# Editing an antibody against a bacterial aspartyl protease

An aspartate, placed in a strand just ahead of a phenylalanine and two leucines, gave this site on a bacterial aspartyl protease a charged landmark beside an oily surface. The binder was an antibody Fv. Every binding effect described here was predicted from modelled structures, and none was measured.

Target: MGITKVPLLVKNPAKPKKVFFAKFLVDSGATHTVVPSTELKKLGIRPQGTEDFLLADGKIISRKVGTALFEYKGIERGAPVLFGEKGDDLLLGIFTLEALGLSLDPLKRKLYKATLRI

Starting binder: VH: QVQLVQSGAEVKKPGSSVKVSCKASGGSIKNSLISWVRQAPGQGLEWMGWIIPLRGIVNYAQKFQGRVIITADESSNTAYMELNSLKSEDTAVYYCAKRPVTNQGPMFLLSPHKAQIWGQGTMVTVSS VL: DIVLTQTPLSLPVSLGDQASISCRSSQSLDDDDVSNYLHWYLQKPGQSPKLLIYKVSNRNSGVPDRFSGSGSGTDFTLKISRVEAEDLGVYFCSQWQDVRHITFGAGTKLELK

A model of the two together, with the target as the first chain:
């Protein structure tokens, strides 16, 4: 499968002049967007709790979670964020894609505006 | 409301096998950690193994390795535990328990422990 | 495997008493990646186990505040400030720190004198 990385701005709603900009790997197999803990701390984003994750070998690990603003092509929305540890990839997860109203086109390897069906 | 309904009580002879079913209603077993635990009469709980059907991952307790087979059938929304070469010491109530998971890259987001639900238990009696 | 040793195995009480149950782990449950995944269950006769407290001290929904959990590392305690009749049954601690080797304590039977 192809690899899709997209530029994304990460912001703290309480301190909107500070931003973290990076290319994130779009991962339809991830719920949470992953941002380095060090960068979230620089933005002044504080953890709001922890979530538990199960590894394929059966080990449970914990990661801190919080809330950030994400901006893509001028659209800005709040979504949960996972505080990434050293060695973790920068992932763009489904919670953020849905907040931004976006879906991945696997054939063109591009994000597109998703149809909302209610 | 999600519920786990297990198959009925069984009486077995030593050396035979038993296959206990655990059917979920109101939720999917695919996106779940399904654990199997047993309790001999008057004794404590003993973990046997678990399965995550989403990726077909299975782990067995060392005590049961080679005797237990844990499977899931997504089409019937049912998990199974088969215990082979039964002995009188295998007489117990067998429970399944379910806890939701979702993908998170190479990992699974594991629901809080409080989201775990238990089946009603299945009595398996092994006697001559 | 991580062995969980519960004491006492039987705890006779009168209604209104304070009760205290100990769970000792053979290995520290303080880990850099995940800490203190120790849980308490109550099992009443003829029923499946029910979660009371998860991750040492967090009460499950609907669990009265007379139940409290504490501890870290190797030593964990469940306390009931005023025992009521509905609290009678068998209490189990369980660790999920090493999910490839989930273990349970032997249980403590809380019963009337």
């Amino acid at each position: 499968m192809g690899i899709t990385k997209v530029p994304l701005l990460v912001k703290n709603p309480a301190k909107p002049k500070k931003v973290f900009f990076a290319k994130f790997l779009v991962d339809s197999g991830a719920t949470h967007t992953v941002v380095p803990s060090t960068e979230l701390k620089k933005l002044g984003i504080r953890p709001q709790g922890t979530e538990d994750f199960l590894l394929a070998d059966g080990k449970i690990i914990s990661r801190k979670v919080g809330t950030a603003l994400f901006e893509y092509k001028g659209i800005e929305r709040g979504a949960p964020v996972l505080f990434g540890e050293k060695g973790d990839d920068l992932l763009l997860g489904i919670f953020t894609l849905e907040a931004l109203g976006l879906s991945l086109d696997p054939l063109k390897r591009k994000l597109y505006k998703a149809t909302l069906r209610i | 409301q999600v519920q786990l309904v297990q198959s009925g009580a069984e009486v077995k002879k030593p050396g035979s096998s038993v296959k206990v079913s655990c059917k979920a209603s109101g939720g999917s077993i695919k996106n779940s950690l399904i654990s199997w635990v047993r309790q001999a009469p008057g004794q404590g709980l003993e973990w046997m193994g678990w399965i995550i059907p989403l990726r077909g991952i299975v782990n067995y307790a060392q005590k049961f390795q080679g005797r237990v087979i844990i499977t899931a059938d997504e089409s019937s929304n049912t998990a199974y535990m088969e215990l082979n070469s039964l002995k009188s010491e295998d007489t117990a109530v067998y429970y399944c328990a379910k806890r939701p998971v979702t993908n998170q890259g190479p990992m699974f987001l594991l629901s809080p422990h409080k989201a775990q639900i238990w089946g009603q238990g299945t009595m398996v009696t092994v006697s001559s | 495997d991580i062995v969980l040793t519960q004491t006492p195995l039987s705890l006779p009480v009168s209604l209104g008493d304070q009760a205290s149950i100990s769970c000792r782990s053979s290995q520290s449950l303080d880990d850099d990646d995940v800490s203190n995944y120790l849980h308490w269950y109550l099992q009443k006769p003829g029923q499946s186990p029910k979660l009371l407290i998860y991750k040492v001290s967090n009460r499950n929904s609907g669990v009265p505040d007379r139940f409290s959990g504490s501890g870290s590392g190797t030593d964990f305690t469940l306390k009931i400030s005023r025992v009521e009749a509905e609290d009678l049954g068998v209490y189990f601690c369980s660790q999920w720190q090493d999910v490839r080797h989930i273990t349970f304590g032997a249980g403590t039977k809380l019963e009337l004198k």

H: and L: mark the binder's heavy and light chains, each numbered sequentially; residues without a prefix belong to the target. Initially, CDR-H3 ran along the Gly29 to His32 loop and the Glu51 to Leu55 strand, while the light chain met Asp52 and Asp57 to Ser62. Each step edited the current lead, the best design so far.

## Step 1: L:Asp98 to Asn

The predicted effect of L:Asp98 to Asn on binding was neutral. The CDR-L3 aspartate had no steady contact, whereas the uncharged amide rested against Gly58. Meanwhile L:Asp33 lost touch with Ile61. The lead was unchanged.

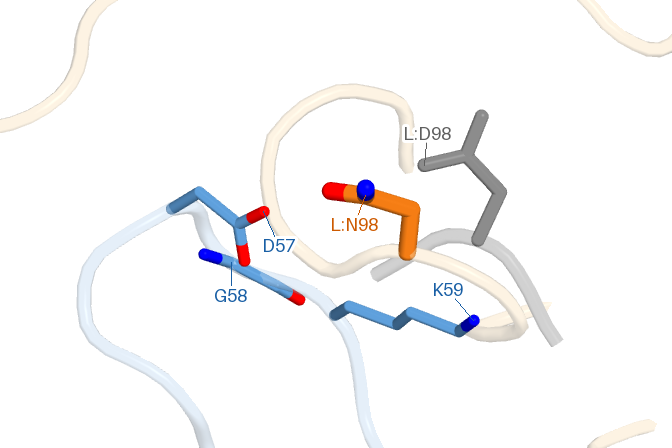
L:Asp98 to Asn near Asp57, Gly58 and Lys59, with the old side chain gray, the new one orange and target residues blue. In every panel, a dashed line is a polar contact in that particular model; some don't hold up in repeat predictions, and the text doesn't count them.

## Step 2: H:Phe108 to Leu, H:Leu109 to Trp, H:Leu110 to Gln

Predicted affinity with H:Phe108 to Leu, H:Leu109 to Trp and H:Leu110 to Gln was severely compromised. The original CDR-H3 residues covered Glu51 to Leu54 and Ile60, making backbone hydrogen bonds to Asp52 and Leu54. The discarded variant could not be placed reliably, leaving the responsible edit unknown.

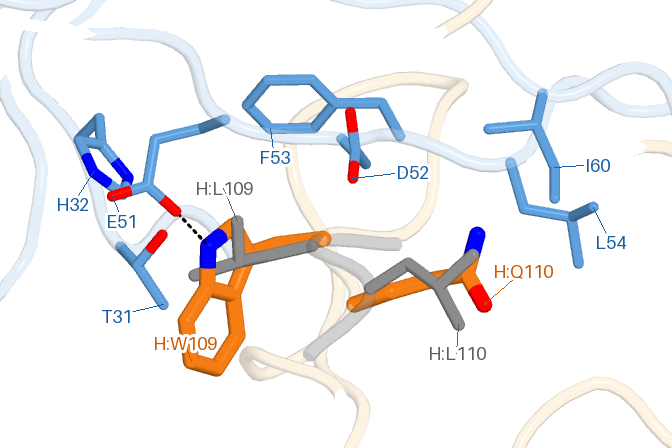
H:Leu109 to Trp and H:Leu110 to Gln beside Thr31, His32, Glu51 to Leu54 and Ile60.

## Step 3: H:Phe108 to Tyr, L:Lys55 to His, L:Arg100 to Tyr

H:Phe108 to Tyr, L:Lys55 to His and L:Arg100 to Tyr rendered the binder far less potent in predicted binding. The old residues had respectively contacted Leu54, formed a salt bridge with Asp52, and lain against Asp57 and Gly58. Removing positive charges near aspartates may have hurt, but no dependable pose emerged to show it. The lead stood.

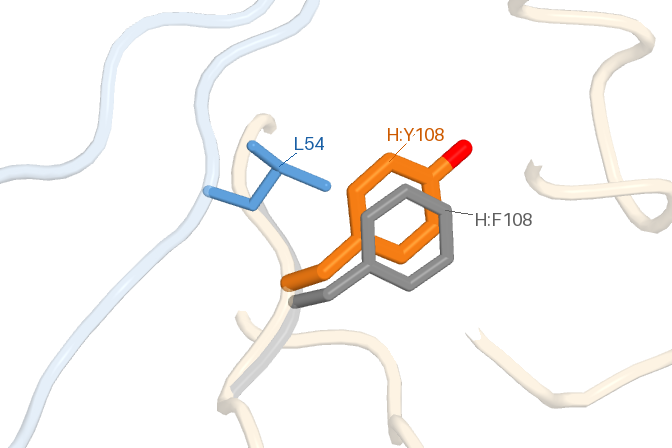
H:Phe108 to Tyr beside Leu54.

## Step 4: L:Asp33 to Leu

Carrying L:Asp33 to Leu, the binder matched the current lead in modelled binding. This CDR-L1 edit gave up a salt bridge with Lys59 but kept the Ile61 contact and the backbone hydrogen bond to Ser62. The charge pair seemed dispensable, though leucine was not adopted.

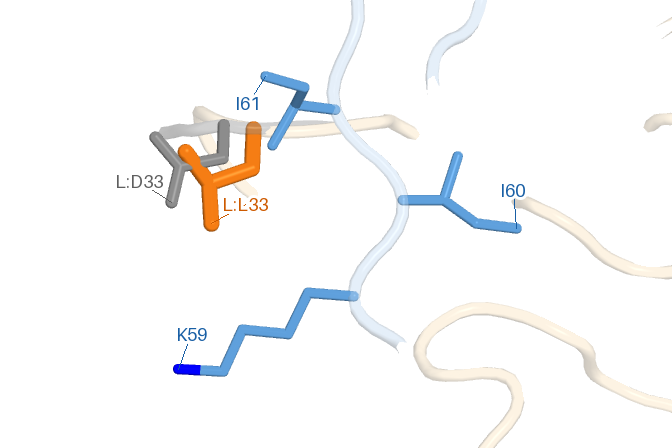
L:Asp33 to Leu near Lys59, Ile60 and Ile61.

## Step 5: H:Phe108 to Ile

H:Phe108 to Ile, compared with the current lead, was predicted to enhance affinity. Both residues lay against Leu54 and hydrogen-bonded to its backbone, and the L:Asp33 salt bridge disappeared, so the contacts did not explain the gain. Isoleucine's branched side chain, which favors extended backbones, may have suited pairing with the target strand. This became the current lead.

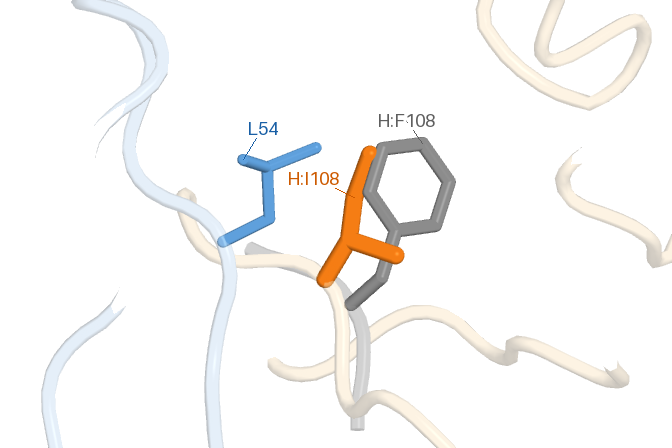
H:Phe108 to Ile beside Leu54.

## Step 6: L:Arg100 to Lys

With L:Arg100 to Lys applied, binding was predicted to be maintained. Lysine kept the positive charge, the hydrogen bond to the Asp57 backbone and the contacts with Asp57 and Gly58. Either basic residue apparently served, and arginine stayed.

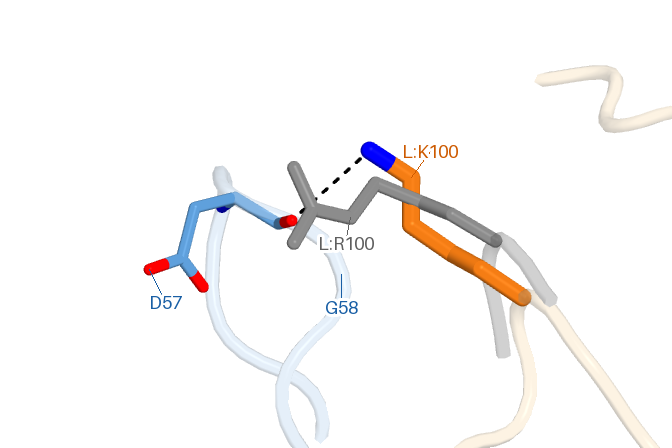
L:Arg100 to Lys near Asp57 and Gly58.

## Step 7: H:Gln104 to Tyr

The predicted effect of H:Gln104 to Tyr on binding was strongly negative. This CDR-H3 glutamine had hydrogen-bonded to Gly29, Thr31 and His32 while touching Ala30, Phe53 and Leu82. Tyrosine reached Val34 but kept only the His32 backbone bond. A bulky ring probably could not replace a slender amide that both donates and accepts hydrogen bonds. Glutamine remained.

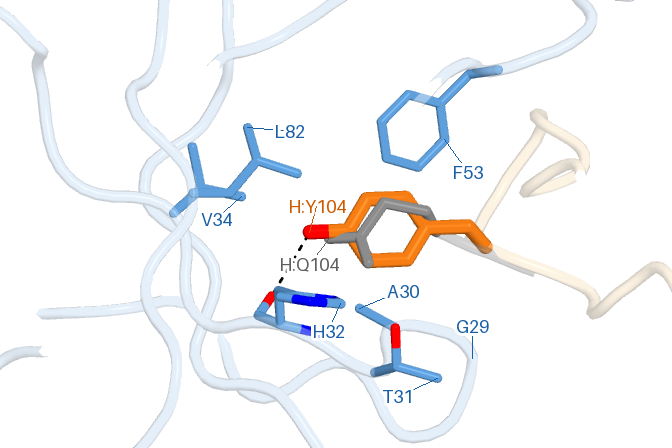
H:Gln104 to Tyr among Gly29 to His32, Val34, Phe53 and Leu82.

## Step 8: H:Gln104 to Arg

Predicted affinity with H:Gln104 to Arg was badly compromised, and the variant, which had no trustworthy pose, was dropped. Arginine is longer, charged and lacks a side-chain acceptor. As with tyrosine, the likely problem was a poor match to glutamine's size and bonding pattern.

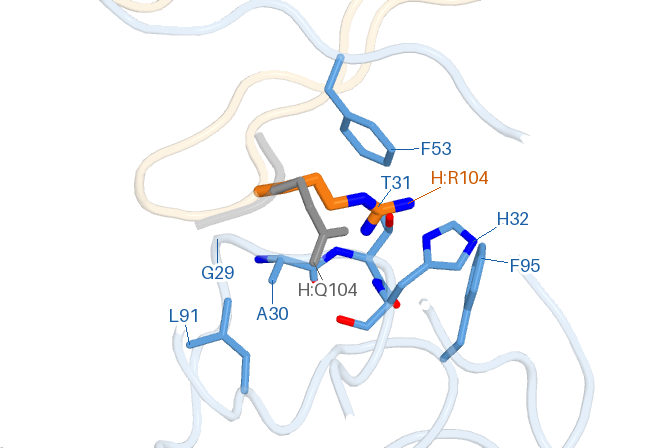
H:Gln104 to Arg, laid onto the earlier design's pose, near Gly29 to His32, Phe53, Leu91 and Phe95.

## Step 9: H:Gly105 to Thr, L:Asp33 to Phe, L:Tyr37 to Arg

H:Gly105 to Thr, L:Asp33 to Phe and L:Tyr37 to Arg rendered the binder less potent in predicted binding. Threonine kept the Gly29 backbone bond and added contact there. Phenylalanine left Ile61 and only grazed Ser62. Arginine, in CDR-L1, replaced a hydrogen bond to Asp52 with a salt bridge, while neighboring L:Val34 lost Ile60. The new polar contacts evidently did not compensate, and all three edits were dropped.

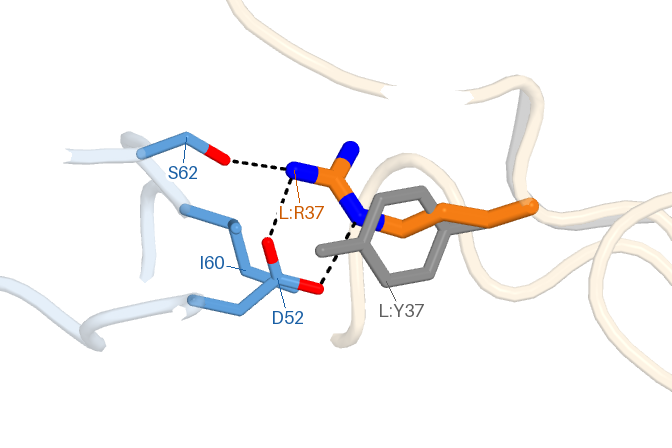
L:Tyr37 to Arg near Asp52, Ile60 and Ser62, with the old binder laid onto the new pose.

## Step 10: H:Leu109 to Tyr, H:Ser111 to Gly, L:Asp98 to Asn

Carrying H:Leu109 to Tyr, H:Ser111 to Gly and L:Asp98 to Asn, the binder formed a stronger modelled interaction than the current lead. Tyrosine kept leucine's contacts with Glu51 and Phe53, extended to Thr31 and His32, and hydrogen-bonded to Glu51. Neither residue at H:111 made steady contact, and asparagine settled against Gly58. Elsewhere, H:Arg99 gained a salt bridge with Asp52, and H:Thr102 and H:Asn103 gained bonds to Thr31 as H:Gln104 lost one.

A ring bridging loop and strand was a plausible explanation, but no edit could be credited alone. All three entered the current lead.

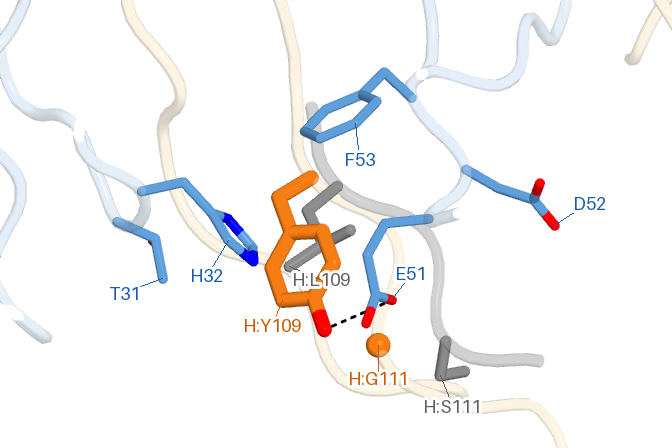
H:Leu109 to Tyr and H:Ser111 to Gly near Thr31, His32 and Glu51 to Phe53.

## Step 11: H:Gly105 to Pro

H:Gly105 to Pro, compared with the current lead, was predicted to reduce affinity. Proline touched Gly29 and Ala30 but, lacking a backbone NH, could not donate a hydrogen bond. Both H:105 and H:Gln104 lost their backbone bonds to Gly29, the probable cost. Glycine stayed.

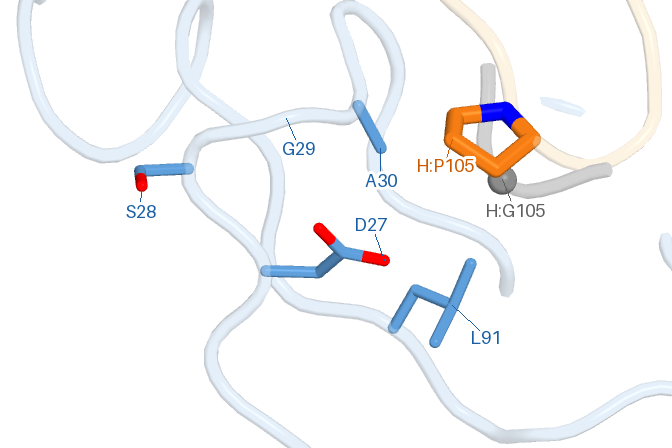
H:Gly105 to Pro beside Asp27 to Ala30 and Leu91.

## Step 12: H:Asn103 to Pro, L:Asp31 to Asn, L:Gln97 to Leu

With H:Asn103 to Pro, L:Asp31 to Asn and L:Gln97 to Leu applied, predicted binding was reduced. Proline retained the Gly29 contact but only part of the bonding to Thr31. Neutralizing L:Asp31 removed its salt bridge with Lys59, and leucine, like glutamine, merely brushed Ile60. H:Gln104 also lost a bond to His32. Any of these losses could have contributed, and the lead stood.

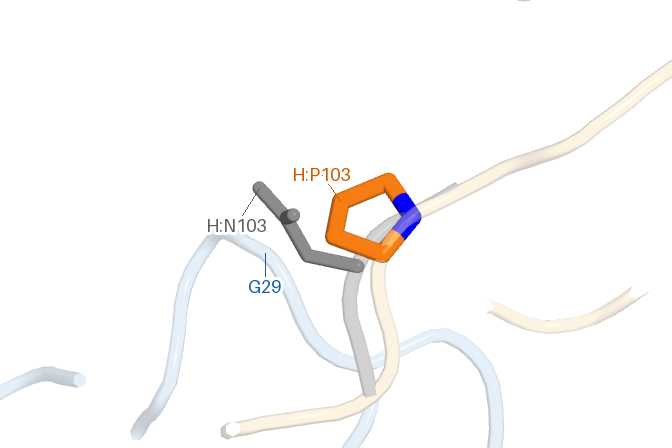
H:Asn103 to Pro beside Gly29.

## Step 13: H:Ile52 to His, H:Asn103 to Phe, L:Tyr37 to Glu

The predicted effect of H:Ile52 to His, H:Asn103 to Phe and L:Tyr37 to Glu was strongly negative. Histidine lost a marginal CDR-H2 contact with Leu54, and phenylalanine lost the hydrogen bonds to Thr31. Glutamate put a negative charge beside Asp52, which also lost its bond to H:His113. Repulsion and a loosened hold on the loop were both plausible causes. None was kept.

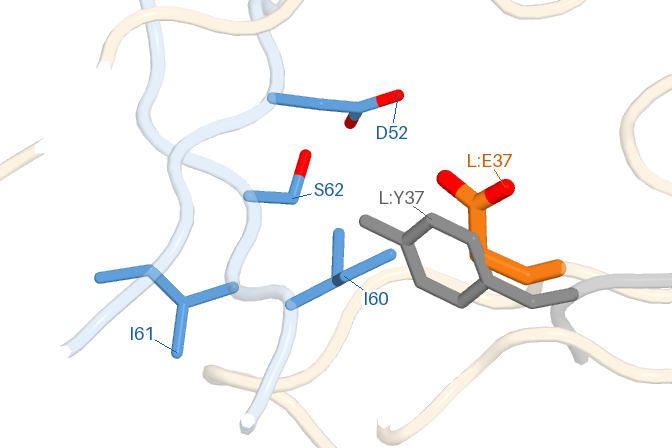
L:Tyr37 to Glu near Asp52 and Ile60 to Ser62.

## Step 14: L:Arg100 to Lys

Predicted affinity with L:Arg100 to Lys, now tested on the newer lead, was essentially unaltered. Lysine gave up arginine's hydrogen bond to the Ala56 backbone, stayed against Asp57 and added Gly58. That bond appeared to matter little, and the lead was unchanged.

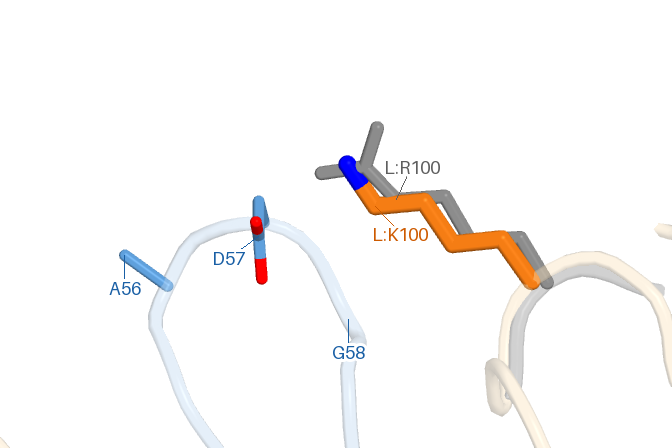
L:Arg100 to Lys near Ala56, Asp57 and Gly58.

## Step 15: H:Gln104 to Leu, H:Gly105 to Tyr, L:Val99 to Ala

H:Gln104 to Leu, H:Gly105 to Tyr and L:Val99 to Ala rendered the binder far less potent in predicted binding. Leucine removed the amide, tyrosine added bulk where glycine had met Gly29, and alanine shortened a side chain touching Leu54, Gly58 and Ile60. The discarded variant had no reliable pose, although losing glutamine alone had been costly before.

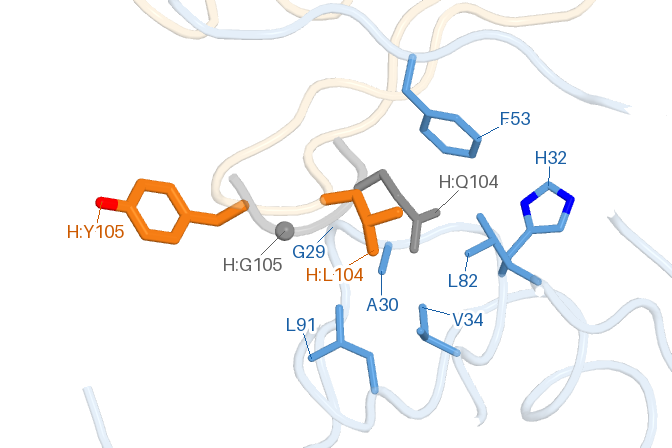
H:Gln104 to Leu and H:Gly105 to Tyr near Gly29, Ala30, His32, Val34, Phe53, Leu82 and Leu91.

## Step 16: L:Tyr37 to Phe

Carrying L:Tyr37 to Phe, the binder matched the current lead in modelled binding. Removing the hydroxyl ended the contact with Asp52, but the ring stayed on Ile60 and reached Ile61, while L:Gln97 gained a backbone bond to Ile60. The ring may have mattered more than its hydroxyl. Tyrosine was retained.

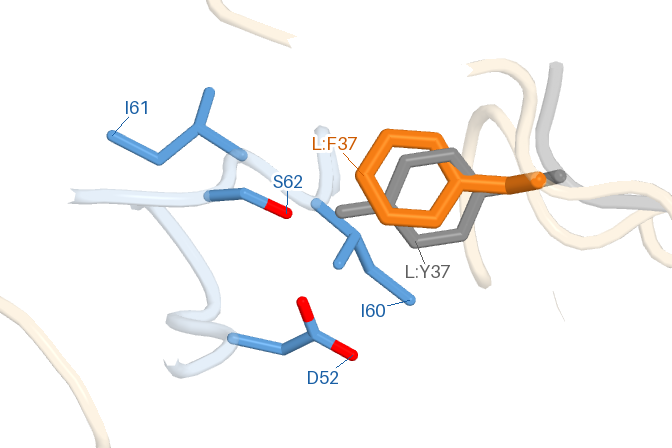
L:Tyr37 to Phe near Asp52 and Ile60 to Ser62.

## What this target wants from a binder

The best design came from step 10 and carried H:Phe108 to Ile, H:Leu109 to Tyr, H:Ser111 to Gly and L:Asp98 to Asn. It was predicted to bind better than the start, with moderate confidence in the modelled interface.

Final binder: VH: QVQLVQSGAEVKKPGSSVKVSCKASGGSIKNSLISWVRQAPGQGLEWMGWIIPLRGIVNYAQKFQGRVIITADESSNTAYMELNSLKSEDTAVYYCAKRPVTNQGPMIYLGPHKAQIWGQGTMVTVSS VL: DIVLTQTPLSLPVSLGDQASISCRSSQSLDDDDVSNYLHWYLQKPGQSPKLLIYKVSNRNSGVPDRFSGSGSGTDFTLKISRVEAEDLGVYFCSQWQNVRHITFGAGTKLELK

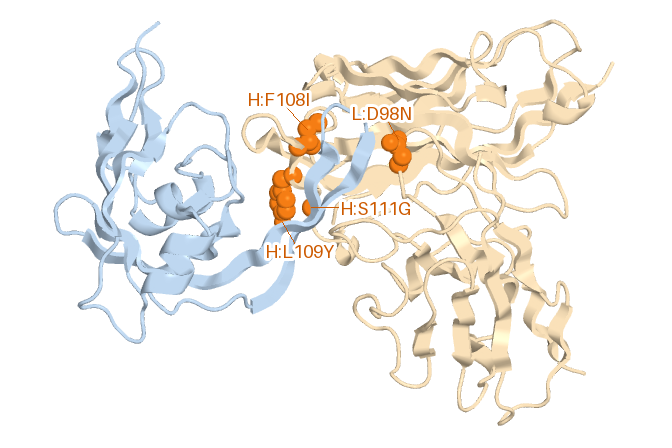
The final complex, with the target pale blue, the binder pale orange and side chains differing from the start as orange spheres.

The predictions favored a CDR-H3 that hydrogen-bonded to both loop and strand. At the loop, this meant glutamine at H:104, flanked by H:Asn103 and H:Gly105. Along the strand, it meant isoleucine at H:108 against Leu54 and leucine at H:110 against Leu54 and Ile60. Tyrosine at H:109 spanned both surfaces, though it was favored only alongside other edits.

Asp52 was surrounded by basic or hydrogen-bonding partners, including H:Arg99, H:His113 and L:Lys55. Either tyrosine or phenylalanine suited L:37, either arginine or lysine suited L:100, and L:33 needed no charge.

The predictions argued most clearly against replacing H:Gln104 or putting proline at H:105. With less certainty, because the edits came in groups, they also disfavored replacing H:Asn103 or exchanging the L:37 ring for a charged side chain, especially an acid beside Asp52.